# Shaping a nanobody against ribosomal protein bS6

The starting design is a 121-residue nanobody that, when modelled with its target, settles into no reliable position. That target is the small ribosomal subunit protein bS6 from an unclassified Candidatus Omnitrophota bacterium. All structures and effects described here come from computation, not experiment.

Target sequence: MKTENYEAMFIIKPDLEAGEKKKAIDLISDAITKDGGSIKDSAEWGKHRLAYKIKRFNDGLYILTHFNMPKDKVDKIKKIYNLNENILKTLIIIDENVTPSPQKTI

Starting nanobody: QVQLQESGGGLVQAGGSLRLSCAASGRTSSIKALGWFRQAPGTEREFVAAIFVNFDLPYYADSVKGRFTISIDKAKNTVYLQMNSLKPEDTAVYYCAAELYYTRGGDFDYWGQGTQVTVSS

Residues are numbered sequentially along each chain, not by an antibody scheme. CDR1, CDR2 and CDR3 are the nanobody's binding loops, and each mutant is built from, and compared with, the best design so far.

## Around the target's W45

What happens to predicted affinity when E to N at position 99, in CDR3, is introduced into the binder? It rises, and the substitution is kept. The nanobody now takes a defined position, with N99 against the target's W45. A neutral amide may be easier than a charged glutamate to bury beside that ring.

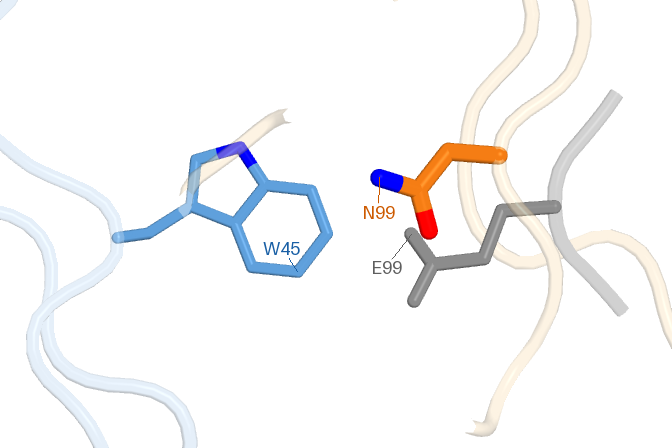
E to N at position 99 near the target's W45, with the old side chain gray, the new one orange and target residues blue. Here and below, any dashes link polar atoms that lie close in one sampled model; the discussion ignores those that don't recur across predictions.

Would P to W at position 58 and Y to N at position 59, both in CDR2, be expected to raise or lower binding? Lower it sharply, most likely. Beforehand, P58 grazes the target's A51 and Y62, while Y59 hydrogen-bonds to its W45 and lies against H48. The mutant has no dependable pose, and either substitution could be responsible.

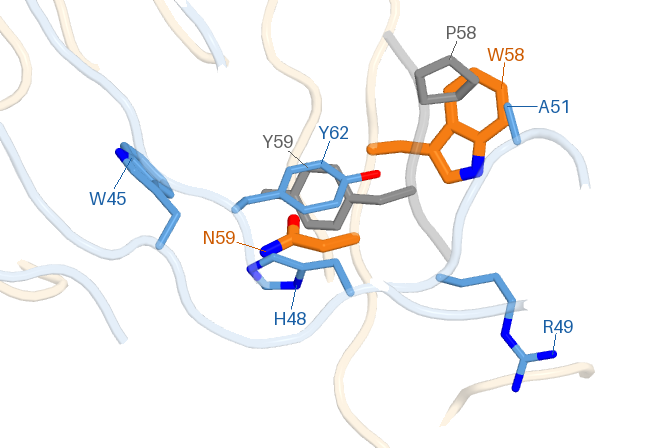
P to W at position 58 and Y to N at position 59, with the target's W45, H48, A51 and Y62.

In which direction do F to H at position 52 and Y to F at position 59 shift modelled affinity? Downward. F52, in CDR2, rests on the target's M9, W45 and Y62; histidine keeps W45, reaches L64 and hydrogen-bonds to E7, but leaves M9 and Y62. F59 lacks the hydroxyl that bonded to W45. The whole binder shifts, so the two effects cannot be separated.

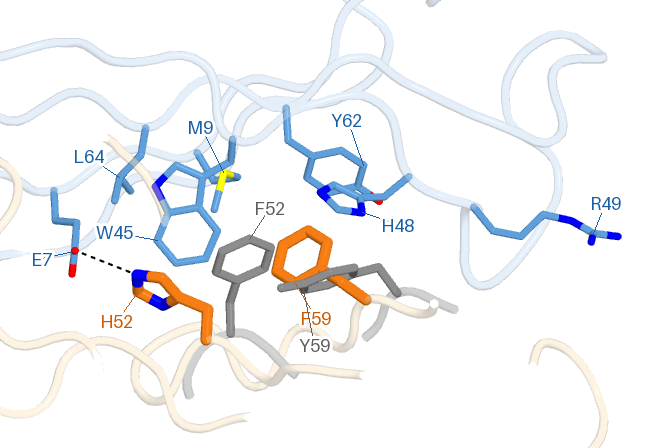
F to H at position 52 and Y to F at position 59, with the target's E7, M9, W45, H48 and Y62.

What does G to P at position 105, in CDR3, do to computed affinity? It rises, and the proline stays. Glycine only skims the target's E44 and W45, whereas proline sits against A43 and W45, and the binder's K32 gains a hydrogen bond to the target's T99. The ring probably helps by adding nonpolar surface and stiffening the loop.

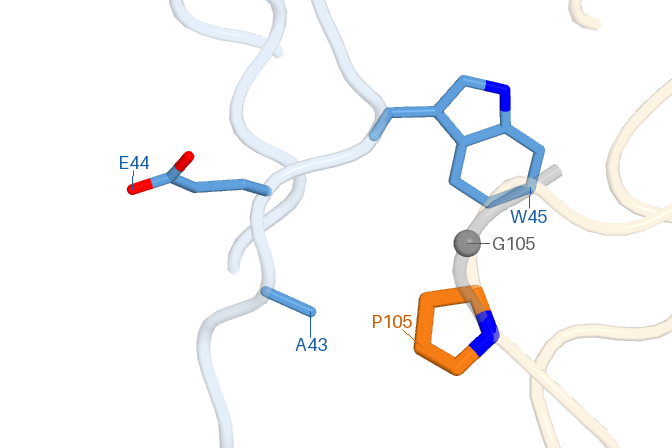
G to P at position 105, with the target's A43, E44 and W45.

## The hydrophobic face and its rim

Would F to K at position 52 be expected to strengthen or weaken binding? Weaken it greatly, the prediction says. The phenyl ring's contacts with the target's M9, W45 and Y62 give way to no settled pose at all. A charged amine is probably too costly to bury among those largely nonpolar side chains.

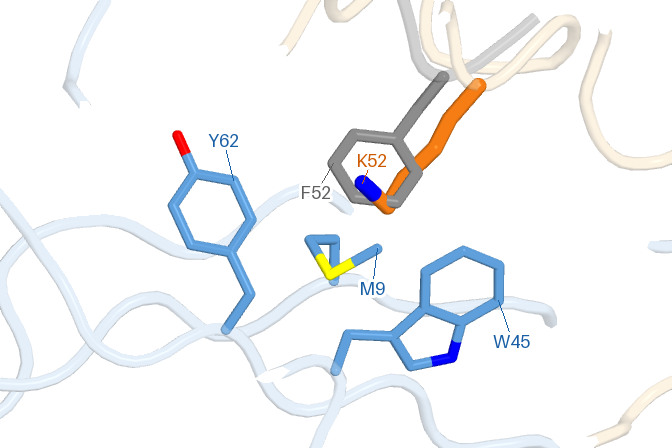
F to K at position 52, with the target's M9, W45 and Y62.

Which way does predicted affinity move with K to Y at position 32, in CDR1, and F to W at position 55, in CDR2? It likely drops steeply. Tyrosine trades the lysine's salt bridge with the target's E7 for a hydrogen bond and leaves T99. W55 covers the same target residues as F55: E7, A8, M9, L64, L91 and I93. However, the binder's N54 and Y59 lose their hydrogen bonds to the target's E7 and W45, so the added bulk may disturb the fit.

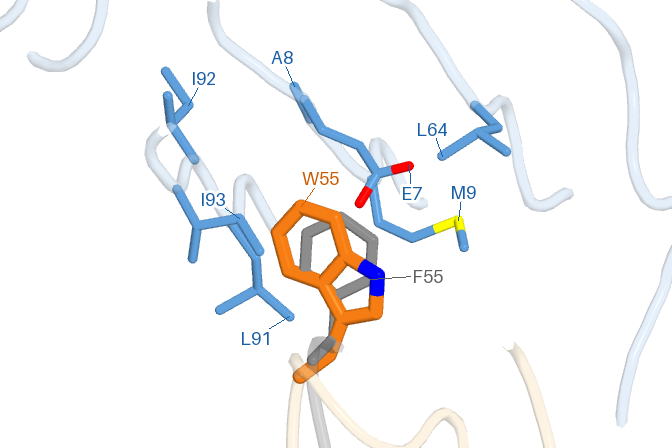
F to W at position 55, with the target's E7, A8, M9, L64, L91 and I93.

What happens when Y to L at position 101, in CDR3, is introduced? Modelled affinity falls. Y101 hydrogen-bonds to the target's D41 and nestles against L64, H66, T99 and P102, while leucine merely brushes T99. It seems too short to span this site, and it has no hydroxyl to offer.

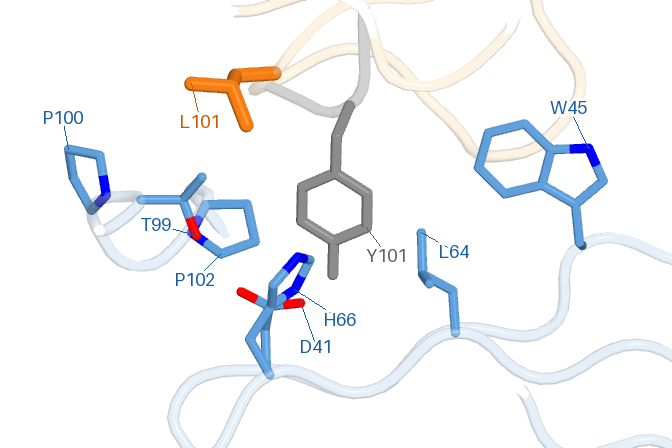
Y to L at position 101, with the target's D41, L64, H66, T99 and P102.

Would F to I at position 55, together with Y to P at position 102 in CDR3, be predicted to raise or lower binding? Lower it, most likely. Isoleucine fails to reach the target's A8 and L64. The new proline meets the target's H66 and makes a backbone hydrogen bond to W45, where tyrosine had only glancing contacts. Those gains apparently do not cover the losses, which include the hydrogen bonds from the binder's N54 and Y59.

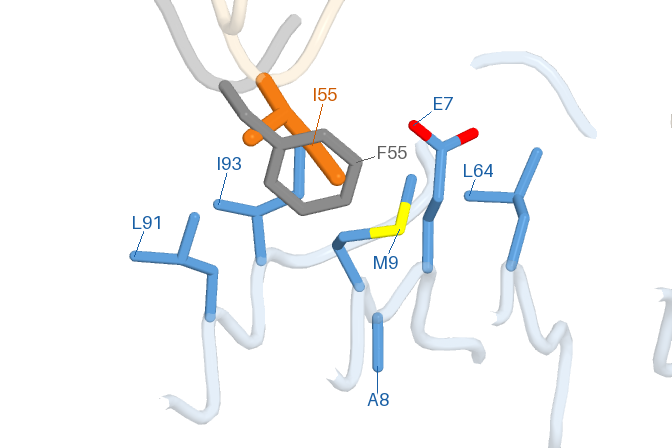
F to I at position 55, with the target's E7, A8, M9, L64, L91 and I93.

In which direction do F to L at position 52 and Y to D at position 101 push computed affinity? Downward; it likely drops. Leucine retains only the target's W45, and aspartate makes no lasting contact, perhaps because it is short and shares the charge of the target's D41. The binder's K32 also loses its hold on the target's E7 and T99.

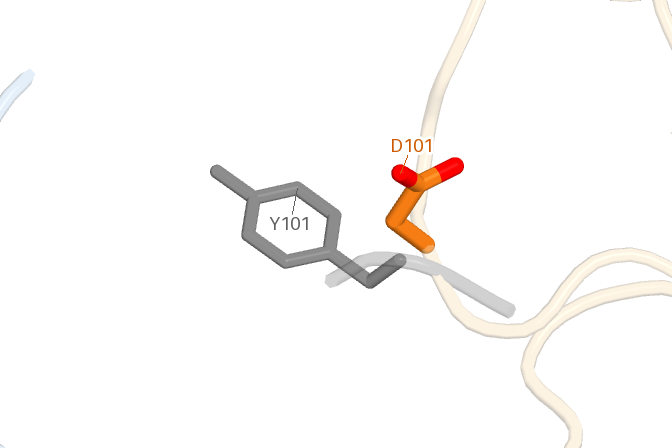
Y to D at position 101, with the old binder laid onto the new pose and no target residue close enough to draw.

What does F to L at position 52 do alone? Predicted affinity falls. Leucine again leaves the target's M9 and Y62, and the binder's K32 loses its salt bridge as Y102 moves onto the target's E7. Being hydrophobic is apparently not enough here: the site seems to need the breadth of a phenyl ring.

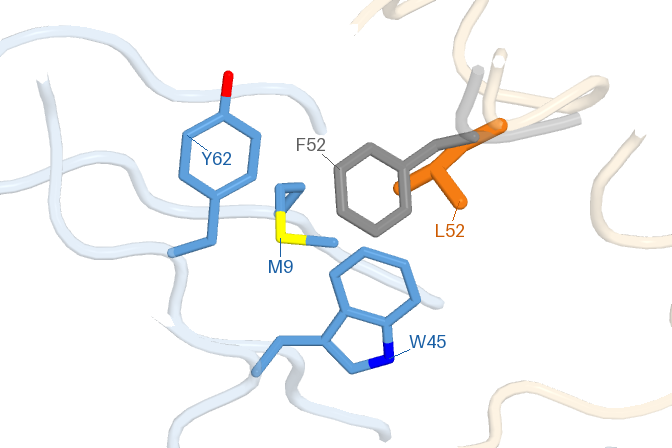
F to L at position 52, with the target's M9, W45 and Y62.

## CDR3 and the neighbouring loops

Would N to W at position 99 be expected to raise or lower binding? Lower it a great deal, by prediction. Tryptophan touches only the target's W45, as asparagine does, and the binder's K32 parts from the target's T99. The contacts hardly explain so large a fall, though a bulky ring could crowd the loops.

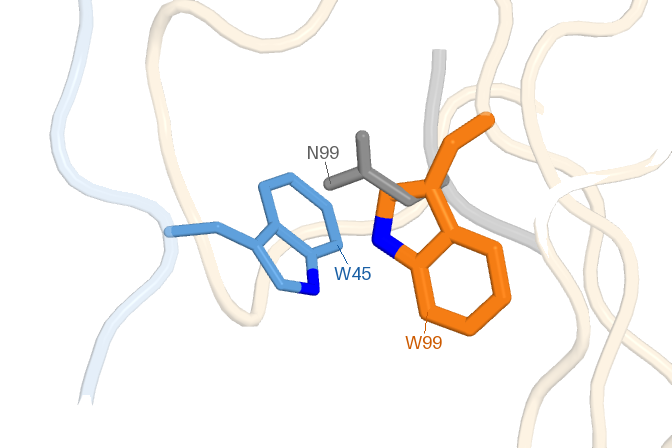
N to W at position 99, with the target's W45.

Which way do K to Y at position 32 and G to I at position 106, in CDR3, shift modelled affinity? Downward, most likely. Y32 lies on the target's P100, giving up the lysine's bonds to E7 and T99, and I106 loses even glycine's faint contact with W45. The binder shifts, its Y102 gaining bonds to the target's D41 and W45 while its Y59 loses one to W45. Neither substitution can be singled out.

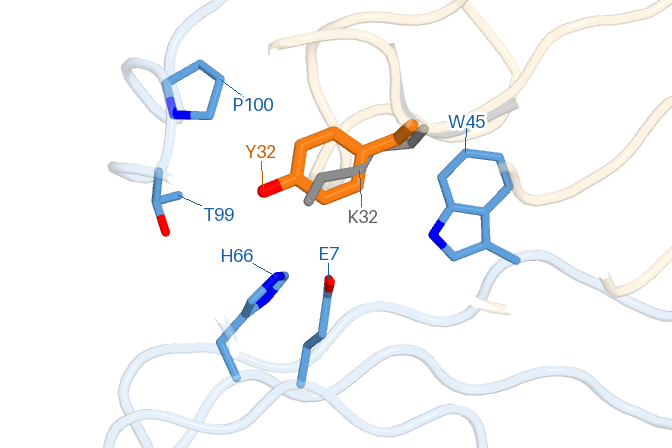
K to Y at position 32, with the target's E7, T99 and P100.

What happens with Y to H at position 101 and G to N at position 106? Computed affinity falls. Histidine abandons the tyrosine's site around the target's D41 and H66 and only grazes W45. Asparagine, like glycine, scarcely meets that tryptophan. The result fits a need for tyrosine's reach at 101, although the pairing leaves this uncertain.

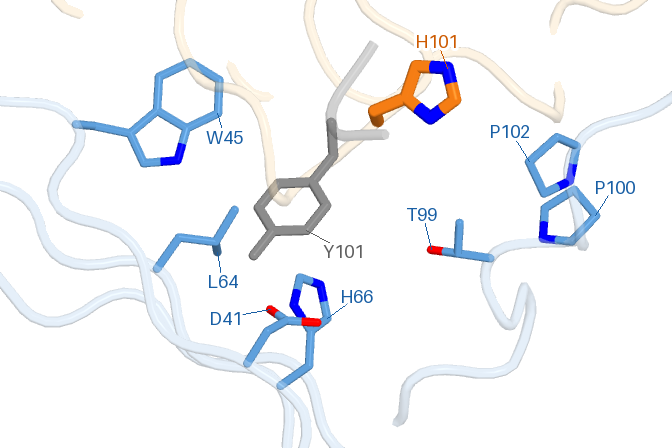
Y to H at position 101, with the target's D41, W45, L64 and H66.

Would F to Q at position 55 be expected to help or hurt binding? Hurt it, in the model. Glutamine hydrogen-bonds to the target's E7 and still touches M9 and L91, but it leaves A8, L64 and I93. As with histidine at 52, a polar bond seems a poor exchange for hydrophobic coverage.

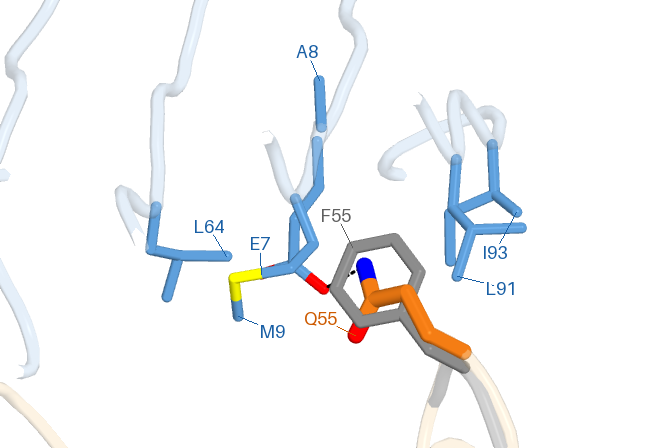
F to Q at position 55, with the target's E7, M9, L64, L91 and I93.

In which direction do S to N at position 29, in CDR1, and G to E at position 106 move predicted affinity? Upward; it likely rises, and both are carried forward. N29 just reaches the target's N97, where serine has no lasting contact, and E106 lies against W45, which glycine only skims. Glutamate makes the more substantial new contact, but the gain belongs to the pair.

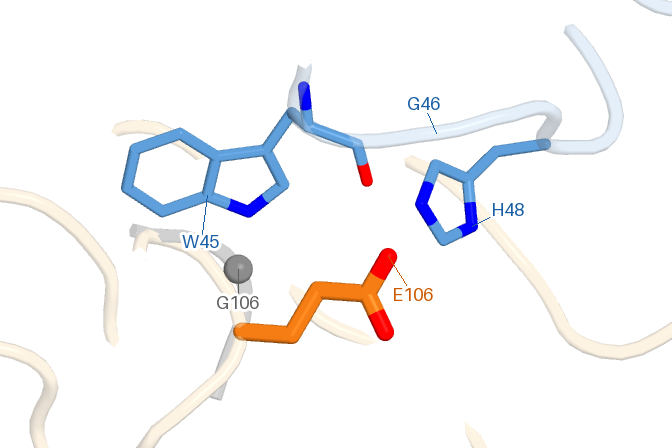
G to E at position 106, with the target's W45, G46 and H48.

## CDR2 and the strands beneath it

What happens when L to Y at position 57, in CDR2, is introduced? Predicted affinity plunges. Tyrosine keeps the leucine's contacts with the target's M9, Y62 and L91 and adds I11, A51 and K89, while the binder's framework residue Y60 comes off A51. The ring may displace its neighbours, but the contacts alone do not explain a loss this large.

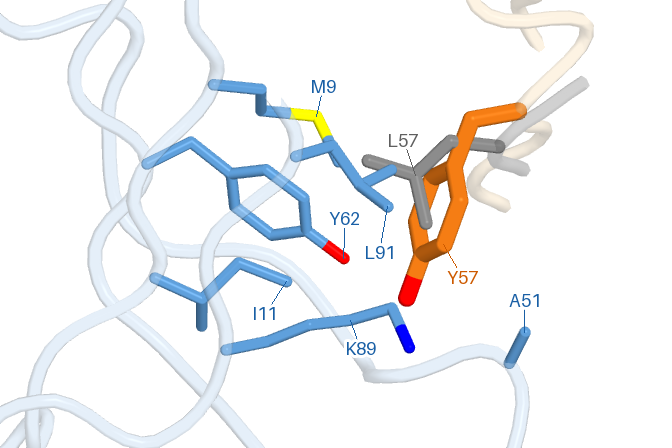
L to Y at position 57, with the target's M9, I11, A51, Y62, K89 and L91.

Would F to P at position 55 and T to S at position 103, in CDR3, be expected to raise or lower binding? Lower it severely, most likely. The mutant finds no reliable pose. T103 only brushes the target's P102, Q103 and T105, so suspicion falls on the proline, which removes a well-packed ring and constrains the backbone.

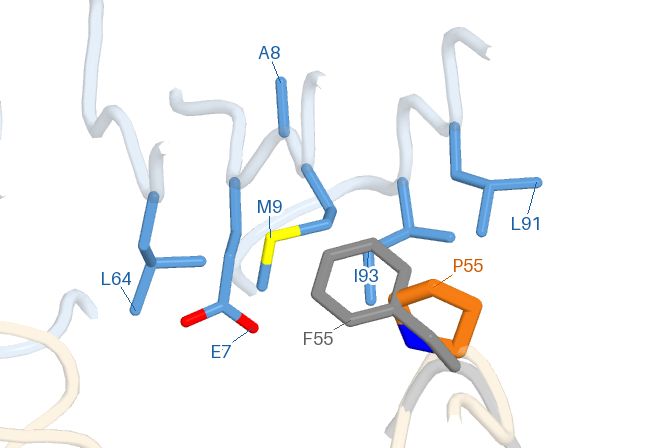
F to P at position 55, with the mutant laid onto the earlier design's pose beside the target's E7, M9, L64, L91 and I93.

Which way do Y to F at position 59 and Y to F at position 102 shift computed affinity? Far downward. F59 stays against the target's H48 and W45 but loses the hydrogen bond. Residue 102 gives up a backbone bond with the target's Q103 and moves onto E7, W45, L64 and H66. The binder's L57 and Y60 also lose contacts. Either missing hydroxyl, or both, may matter.

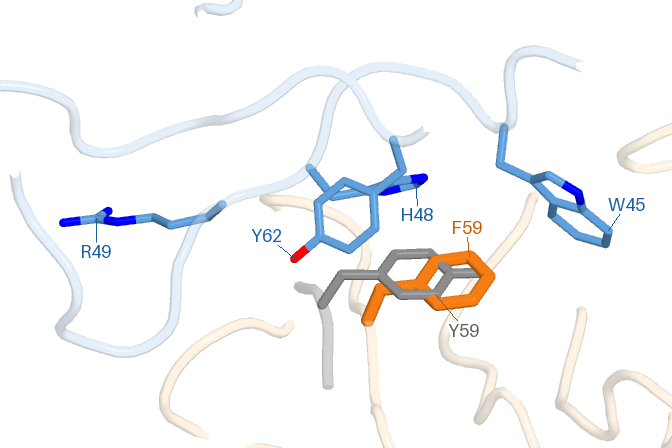
Y to F at position 59, with the target's W45, H48, R49 and Y62.

What do A to N at position 33, in CDR1, and L to Y at position 57 do together? Modelled affinity rises, and both are kept. N33 lightly touches the target's W45, where alanine has no lasting contact, and Y57 adds the target's I11 and K89 to the leucine's partners. The pose shifts: the binder's F52 reaches the target's L64, Y102 hydrogen-bonds to E7, and K32 leaves T99. Since Y57 alone fares so poorly, N33 makes the difference, perhaps by favoring a pose with room for the ring. N33 is not tested without Y57.

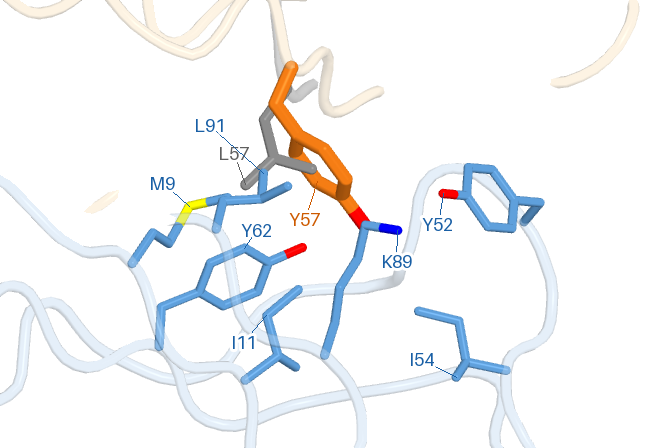
L to Y at position 57, with the target's M9, I11, Y62, K89 and L91.

## What the target asks of a binder

That mutant is the best design overall, with a confidently modelled interface and far stronger predicted binding than the start. It carries the new residues N29, N33, Y57, N99, P105 and E106.

Final nanobody: QVQLQESGGGLVQAGGSLRLSCAASGRTNSIKNLGWFRQAPGTEREFVAAIFVNFDYPYYADSVKGRFTISIDKAKNTVYLQMNSLKPEDTAVYYCAANLYYTRPEDFDYWGQGTQVTVSS

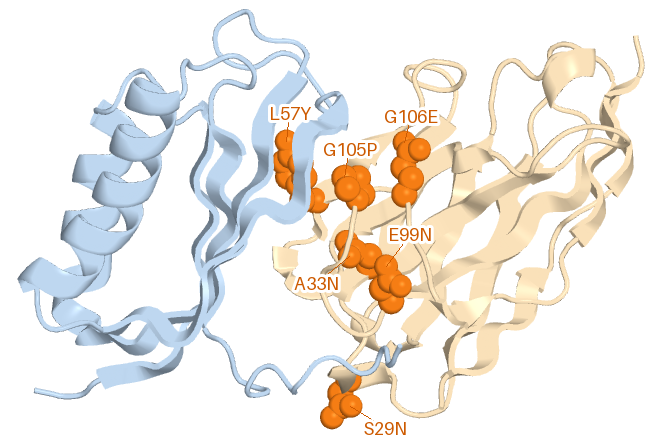
The whole final complex, with the target pale blue, the binder pale orange and side chains that differ from the start as orange spheres.

The predictions favor an aromatic CDR2 laid across the target's strands. Phenylalanine suits binder position 52, over the target's M9, W45, Y62 and L64, and position 55, over A8, M9, L64, L91 and I93. Tyrosine suits 59, beside the target's W45 and H48, but is favored at 57 only alongside N33.

Around this core, they favor polar partners. The binder's K32, N54 and Y102 bond to the target's E7, while framework residues D62 and K65 hold the target's R49 and the backbone of L50. In CDR3, they favor a small neutral asparagine at 99, proline at 105 against the target's W45, and tyrosine at 101, although its contacts narrow to the target's P102 in the final pose. Glutamate at 106, introduced with N29, ends up hydrogen-bonded to the target's H48.

The predictions argue against charged, polar or smaller side chains at 52 and 55, tryptophan at 99, and shorter residues at 101. Mutants that replace K32 or Y59 also fare poorly, though always with a second substitution. Above all, the predictions warn against adding bulk just to gain contacts, because a larger ring appears to help only when the surrounding loops can accommodate it.